# An antibody Fv on the helices and strand of a monooxygenase

The surface covered by this Fv belongs to an antibiotic biosynthesis monooxygenase from Planctomycetota. It combines a helical region, where glutamines lie among leucines, with a strand whose backbone offers hydrogen bonds. The heavy chain meets the helices, while the first light-chain loop follows the strand. All structures and binding effects described here are computed, and none has been measured.

Target sequence: MIHVLAQIIVKPGQKEKVLEEFLKIVDQVRAEPGCLEYGAAVEIPSGIPVQPPVRENVIHVIEKWESLEALQQHLQAAPLQTFLQQAGPSIEQIVASVLQPVGPSVY

Starting Fv: VH: EVQLVQSGAEVKKPGASVKVSCKASGYRFTGYLMHWVRQAPGQGLEWIGGIGPNDGKTIYRRKFQGRVTMTADTSTSTVYMELSSLRSEDTAVYYCARFQFMSPGYWGQGTLVTVSS VL: DVQVTQSPSSLSASVGDRVTITCRSSQSIKKFYNKYPFSWYLHKPGKAPQLLIYEASKRASGVPDRFSGSGSGTDFTLTISSLQPEDFATYYCMQSWVPPYTFGQGTKVEIK

Binder residues carry the prefix H: (heavy) or L: (light), and target residues carry none. Numbering is sequential along each chain rather than by an antibody scheme. Each variant is made from, and compared with, the best design so far, called the incumbent.

## The aromatic contacts and the interface rim

The first variant carries H:F101A and L:F32V, and is predicted to underperform the starting design by a wide margin. Originally H:F101, in CDR-H3, rests against Q76, and L:F32, in CDR-L1, lies against L84 and I94. With both rings gone, the Fv cannot be reliably placed on the target. Lost packing is a plausible cause, though neither replacement can be singled out.

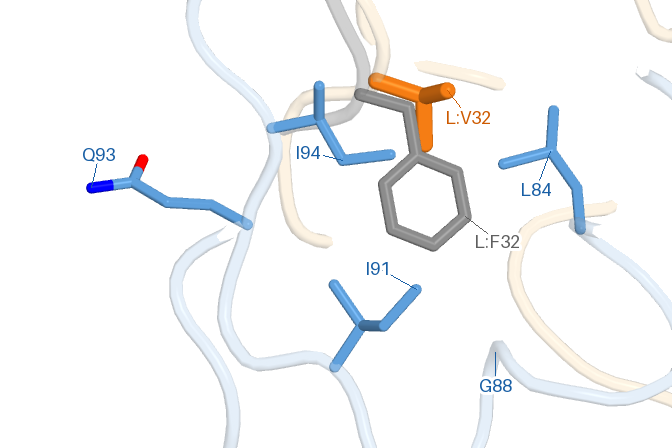
L:F32V near L84, I91 and I94, with the old side chain gray, the new one orange and target residues blue. The close-ups each come from a single predicted structure, whose polar contacts are dashed; the description keeps to bonds found in a majority of the models.

The model finds that H:G31K with L:P99A leaves the interface about as strong as before. The lysine, in CDR-H1, keeps the backbone hydrogen bond to A78 and adds a bond to Q73, while the alanine, in CDR-L3, gives up proline's contact with Q85. The effects may cancel, or both may be small. The starting design remains the incumbent.

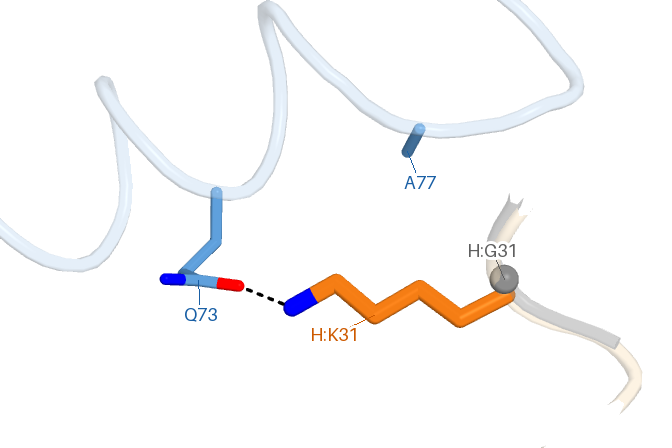
H:G31K beside Q73 and A77.

In predicted binding, the variant with H:G31D and L:V98G is improved. Aspartate makes the same backbone bond to A78 as glycine did. In CDR-L3, a valine that only grazes G88 and P89 is removed, and elsewhere L:N34 settles against A96. These modest changes do not clearly explain the gain. Both replacements are carried forward.

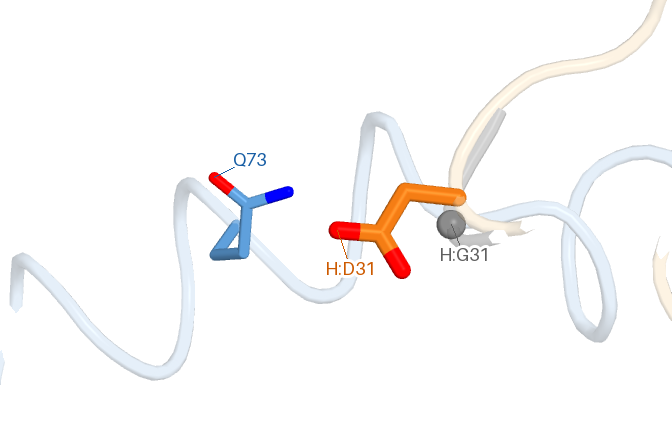
H:G31D beside Q73.

## CDR-H3 on the helices and CDR-L1 on the strand

It would seem that H:D31K with H:M102F leaves computed affinity lower. The methionine, in CDR-H3, contacts L84 and makes a backbone hydrogen bond to Q81, whereas phenylalanine finds no lasting partner. The lysine reaches Q73 but loses the A78 bond. The whole Fv shifts, and H:H35 loses its hydrogen bond to Q85. A rigid ring may fit poorly where a flexible chain lay.

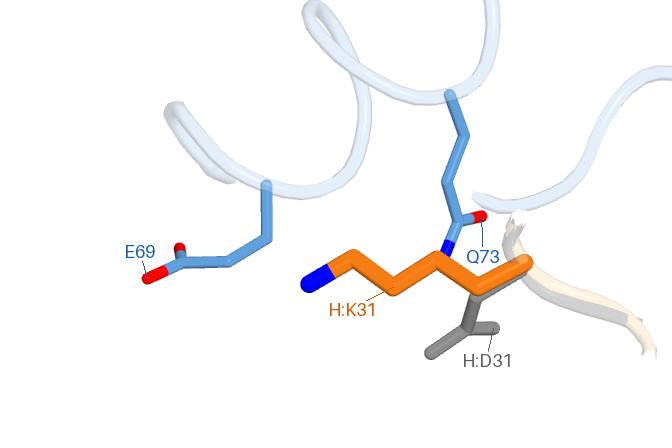
H:D31K near E69 and Q73, with the old binder laid onto the new pose.

The pair L:F32Q and L:Y33K greatly weakens predicted affinity. In the incumbent, L:F32 lies against L84, I91, Q93 and I94, while L:Y33 meets L75, L80 and I94 and pairs its backbone with that of I94. The variant has no dependable bound arrangement. Polar and charged side chains are presumably poor substitutes for rings on this largely hydrophobic patch.

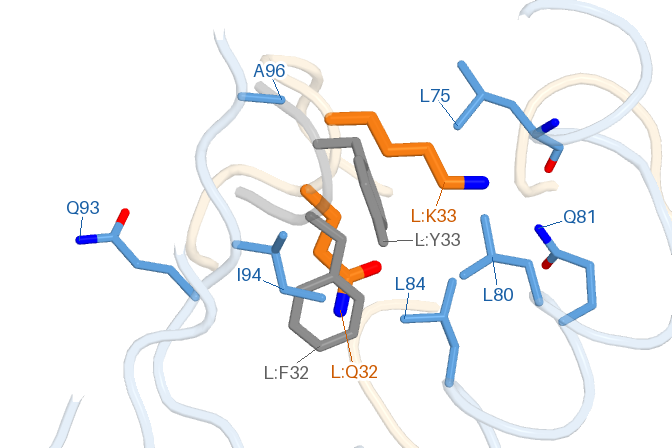
L:F32Q and L:Y33K near L75, L80, L84 and I94, with the variant laid onto the earlier design's pose.

When H:F101L and L:K31E enter the incumbent, modelled binding is severely weakened. Leucine retains the ring's contact with L84 and adds a backbone bond to Q81, while H:Q100 engages Q76 and Q81. However, H:M102 leaves L84, and the bonds from H:H35 to Q85 and H:N54 to Q28 break. On the strand, L:E31 loses the lysine's backbone pairing with I94. The new contacts apparently cannot repay those displaced.

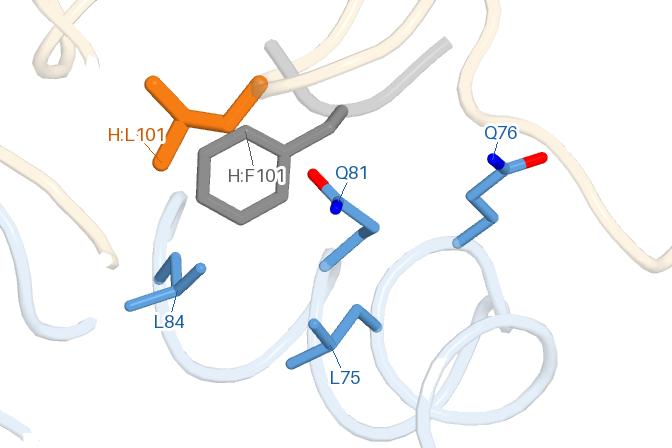
H:F101L among L75, Q76, Q81 and L84.

Carrying H:D31K and L:K31E, the binder is expected to underperform the incumbent. H:K31 trades the A78 backbone bond for a bond to Q73. L:E31 keeps the I94 pairing this time, so glutamate need not break it. Elsewhere, contacts with Q85, Q86 and Q93 give way to others with I91, V95 and A96, an exchange that points to no single cause.

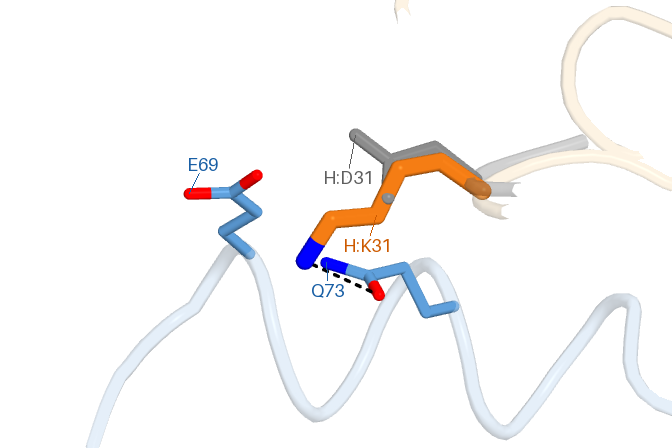
H:D31K beside E69 and Q73, with the old binder superimposed on the new pose.

According to the model, H:D55L with L:Y33M weakens the interface drastically. H:D55, in CDR-H2, only brushes Q28 and T82, whereas L:Y33 sits against L75, L80 and I94. No trustworthy placement emerges for the variant. The tyrosine's greater involvement makes it the likelier loss, suggesting that hydrophobicity without the ring's shape is insufficient.

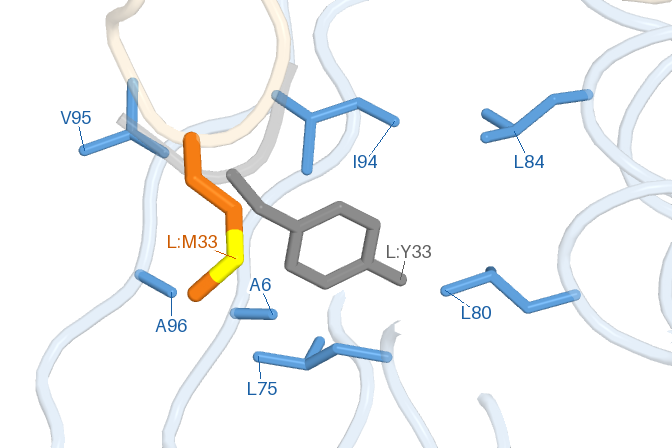
L:Y33M among L75, L80, L84, I94 and A96.

## CDR-L3 and the heavy-chain loops

In computed binding, the variant with H:Q100H and L:W97E is essentially unchanged. Histidine, like glutamine, merely skims Q76. Glutamate loses the tryptophan's hydrogen bond to the E92 backbone and makes only glancing contact with L84 and G88. Gains elsewhere, including H:Y32 bonding to Q73 and L:Y33 meeting L84, may compensate. Neither replacement is retained.

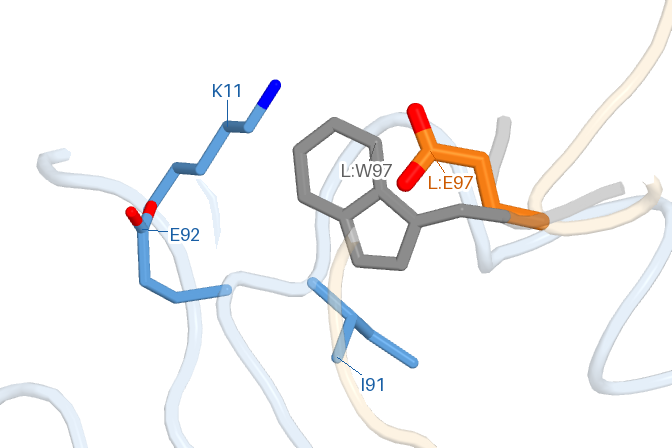
L:W97E near K11, I91 and E92.

H:D31M with H:F101I appears to leave predicted affinity lower. Methionine preserves the A78 backbone bond, but isoleucine lies against Q76, where phenylalanine met L84. The bond from H:H35 to Q85 disappears again, and L:F32 leaves I91, although L:Y33 gains a bond to E63. A branched side chain may seat CDR-H3 less well than the ring does.

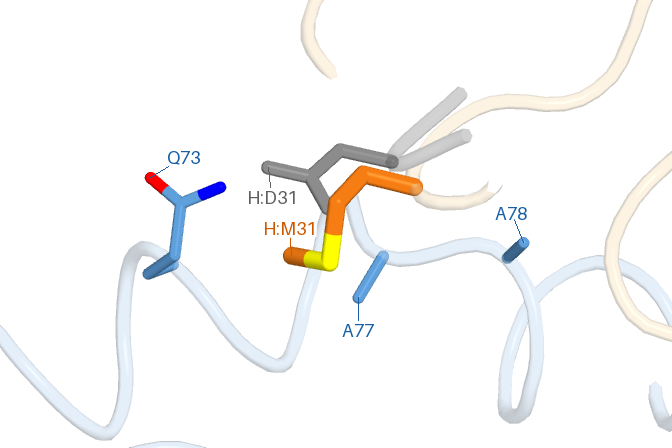
H:D31M beside Q73, A77 and A78.

The combination of H:D31K and L:W97Q improves predicted affinity. Lysine now lies along Q73 and hydrogen-bonds to it while keeping the A78 backbone bond. Glutamine surrenders the tryptophan's bond to E92 and scarcely reaches G88, but L:K30 gains bonds to the backbones of G88 and I91, despite approaching the like charge of K11. Since H:K31 also occurs in neutral and poorer variants, the benefit may depend on this particular pairing. The variant becomes the incumbent.

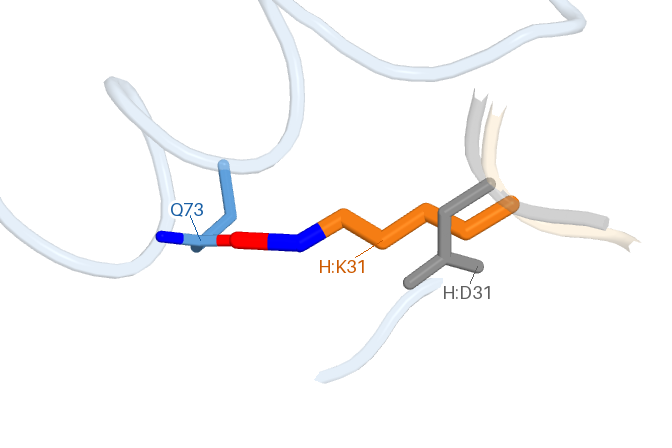
H:D31K beside Q73.

## The hydrophobic patch around L75 and L84

When H:F101L and H:M102F are introduced, computed binding is sharply weakened. The incumbent sets H:F101 against L75 and H:M102 against L84. In the variant, H:F102 takes over L75 and H:L101 takes over the backbone bond to Q81, leaving neither against L84. H:H35 loses Q85, and L:Y33 loses L75. Moving the ring one position along seems to disturb both chains.

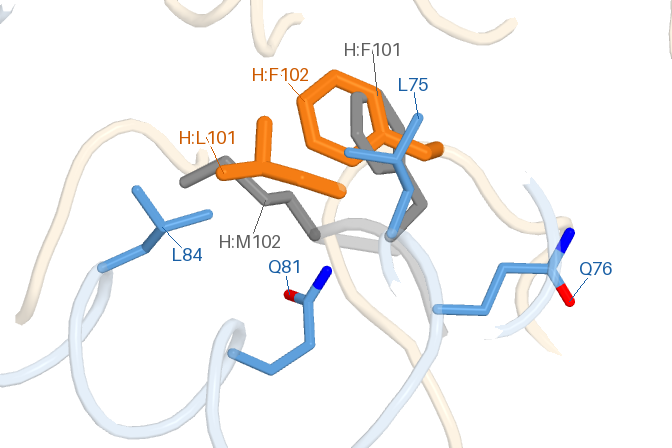
H:F101L and H:M102F among L75, Q76, Q81 and L84.

With H:T30V and L:Y33A, the binder is predicted to fall far short of the incumbent. H:T30 has only marginal contact with A78, but L:Y33 now spans L75, L80, L84, I94 and A96, bridging helix and strand. How the variant would sit is uncertain. A methyl group cannot fill the tyrosine's space, which probably accounts for much of the decline.

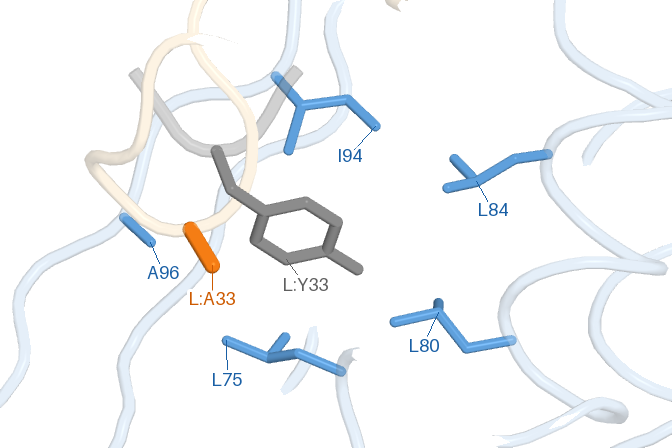
L:Y33A among L75, L80, L84, I94 and A96.

The model indicates that H:D55T with L:Y33W greatly weakens the interface. The aspartate hardly engages Q28, while the tyrosine occupies the hydrophobic patch, and again no reliable complex is obtained. Tryptophan may be too large or differently shaped for the site. If so, aromatic character alone is not enough.

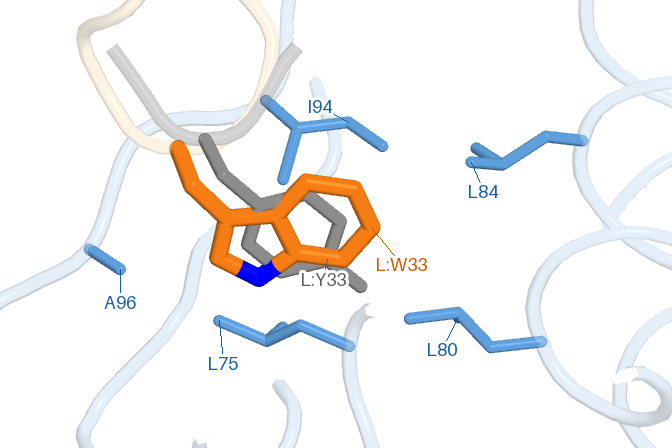
L:Y33W among L75, L80, L84, I94 and A96.

## The helical glutamines and the approach to the strand

For the variant with H:Y32F and H:I59L, predicted binding is impaired. Phenylalanine rests against Q76 as tyrosine does, and leucine, in CDR-H2, stays at the fringe of Q85 and Q86 as isoleucine does. L:F32 even gains contact with Q93. The contacts do not explain this loss.

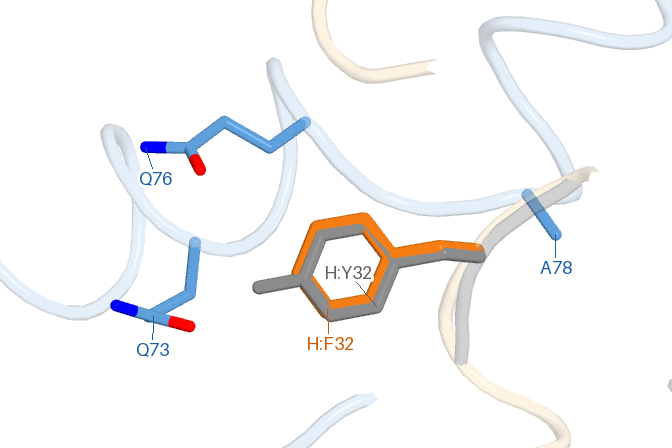
H:Y32F near Q73, Q76 and A78.

It would seem that H:L33Q with L:N34Y lowers modelled affinity. Leucine contacts A78 and Q81; glutamine keeps A78 and bonds to T82 and Q85. Meanwhile H:H35 loses Q85, perhaps through competition, and H:M102 loses its bond to Q81. In CDR-L1, tyrosine leans on V95 but forfeits the asparagine's bonds to the I94 and A96 backbones. Either site could be responsible.

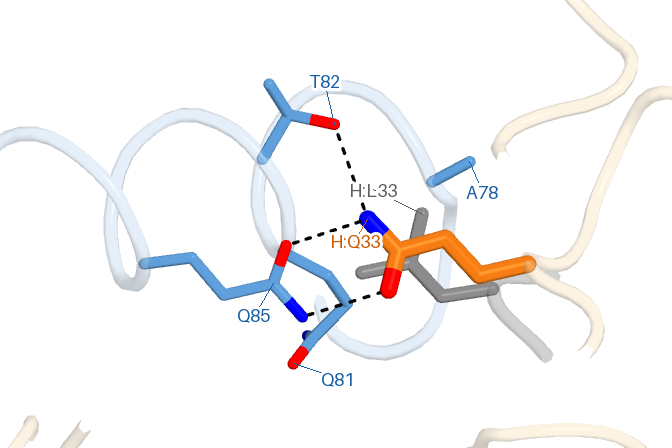
H:L33Q among A78, Q81, T82 and Q85.

Together, H:K31V and L:Y101N leave expected affinity about where it is. Valine loses Q73 but keeps the A78 backbone bond. Asparagine, in CDR-L3, preserves the tyrosine's hydrogen bond to Q85 without its packing, and L:F32 regains L84. The Q73 contact thus looks dispensable here. The incumbent stands.

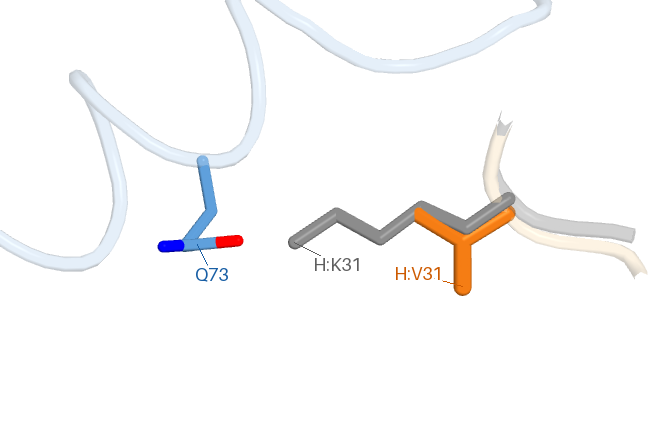
H:K31V beside Q73.

When H:F101L and L:K30P are introduced, predicted binding is much weakened. Leucine exchanges L75 for L84 and takes the Q81 backbone bond from H:M102, while the bonds from H:H35 to Q85 and H:N54 to Q28 vanish. Proline, which cannot donate a hydrogen bond, loses the lysine's bonds to G88 and I91 and only grazes I91 and E92. Both changes plausibly contribute.

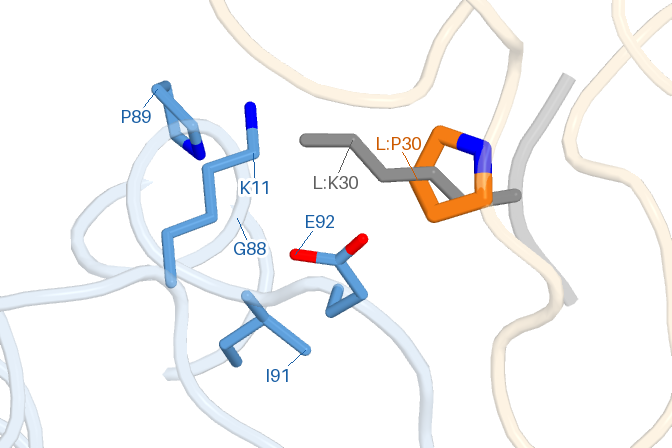
L:K30P near K11, G88, I91 and E92.

## The whole interface

The best design is the variant that introduces H:D31K and L:W97Q, and it differs from the start by H:G31K, L:W97Q and L:V98G. It is predicted to bind far better than the starting Fv, although confidence in its modelled interface is only moderate.

Final Fv: VH: EVQLVQSGAEVKKPGASVKVSCKASGYRFTKYLMHWVRQAPGQGLEWIGGIGPNDGKTIYRRKFQGRVTMTADTSTSTVYMELSSLRSEDTAVYYCARFQFMSPGYWGQGTLVTVSS VL: DVQVTQSPSSLSASVGDRVTITCRSSQSIKKFYNKYPFSWYLHKPGKAPQLLIYEASKRASGVPDRFSGSGSGTDFTLTISSLQPEDFATYYCMQSQGPPYTFGQGTKVEIK

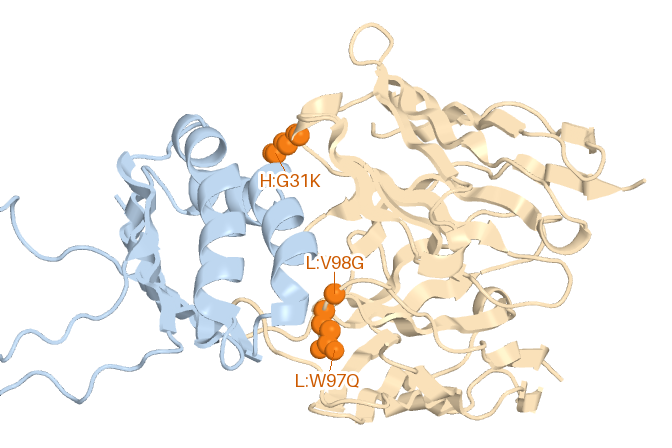
The final complex, with the target pale blue, the binder pale orange and side chains that differ from the start as orange spheres.

Because replacements come in pairs, preferences at single positions remain inferences. The predictions favor tyrosine at L:33 against the patch of L75, L80, L84, I94 and A96, with phenylalanine at L:32 beside it. They also favor keeping CDR-L1 hydrogen-bonded to the target's backbone through L:K30, L:K31, L:Y33 and L:N34.

On the helices, they favor phenylalanine at H:101, flexible methionine at H:102, leucine at H:33 and histidine at H:35. Every variant seen to lose the bond from H:H35 to Q85 fares worse. There is more freedom at the rim, where H:31 accepts varied side chains, preferably with its A78 backbone bond intact, and smaller residues at L:97 and L:98 accompany the gains.

The predictions disfavor exchanging L:Y33 for a small, charged, flexible or bulkier residue, making H:101 aliphatic, or placing a ring at H:102. New contacts appear to be worth little when they displace those that hold the helices and strand.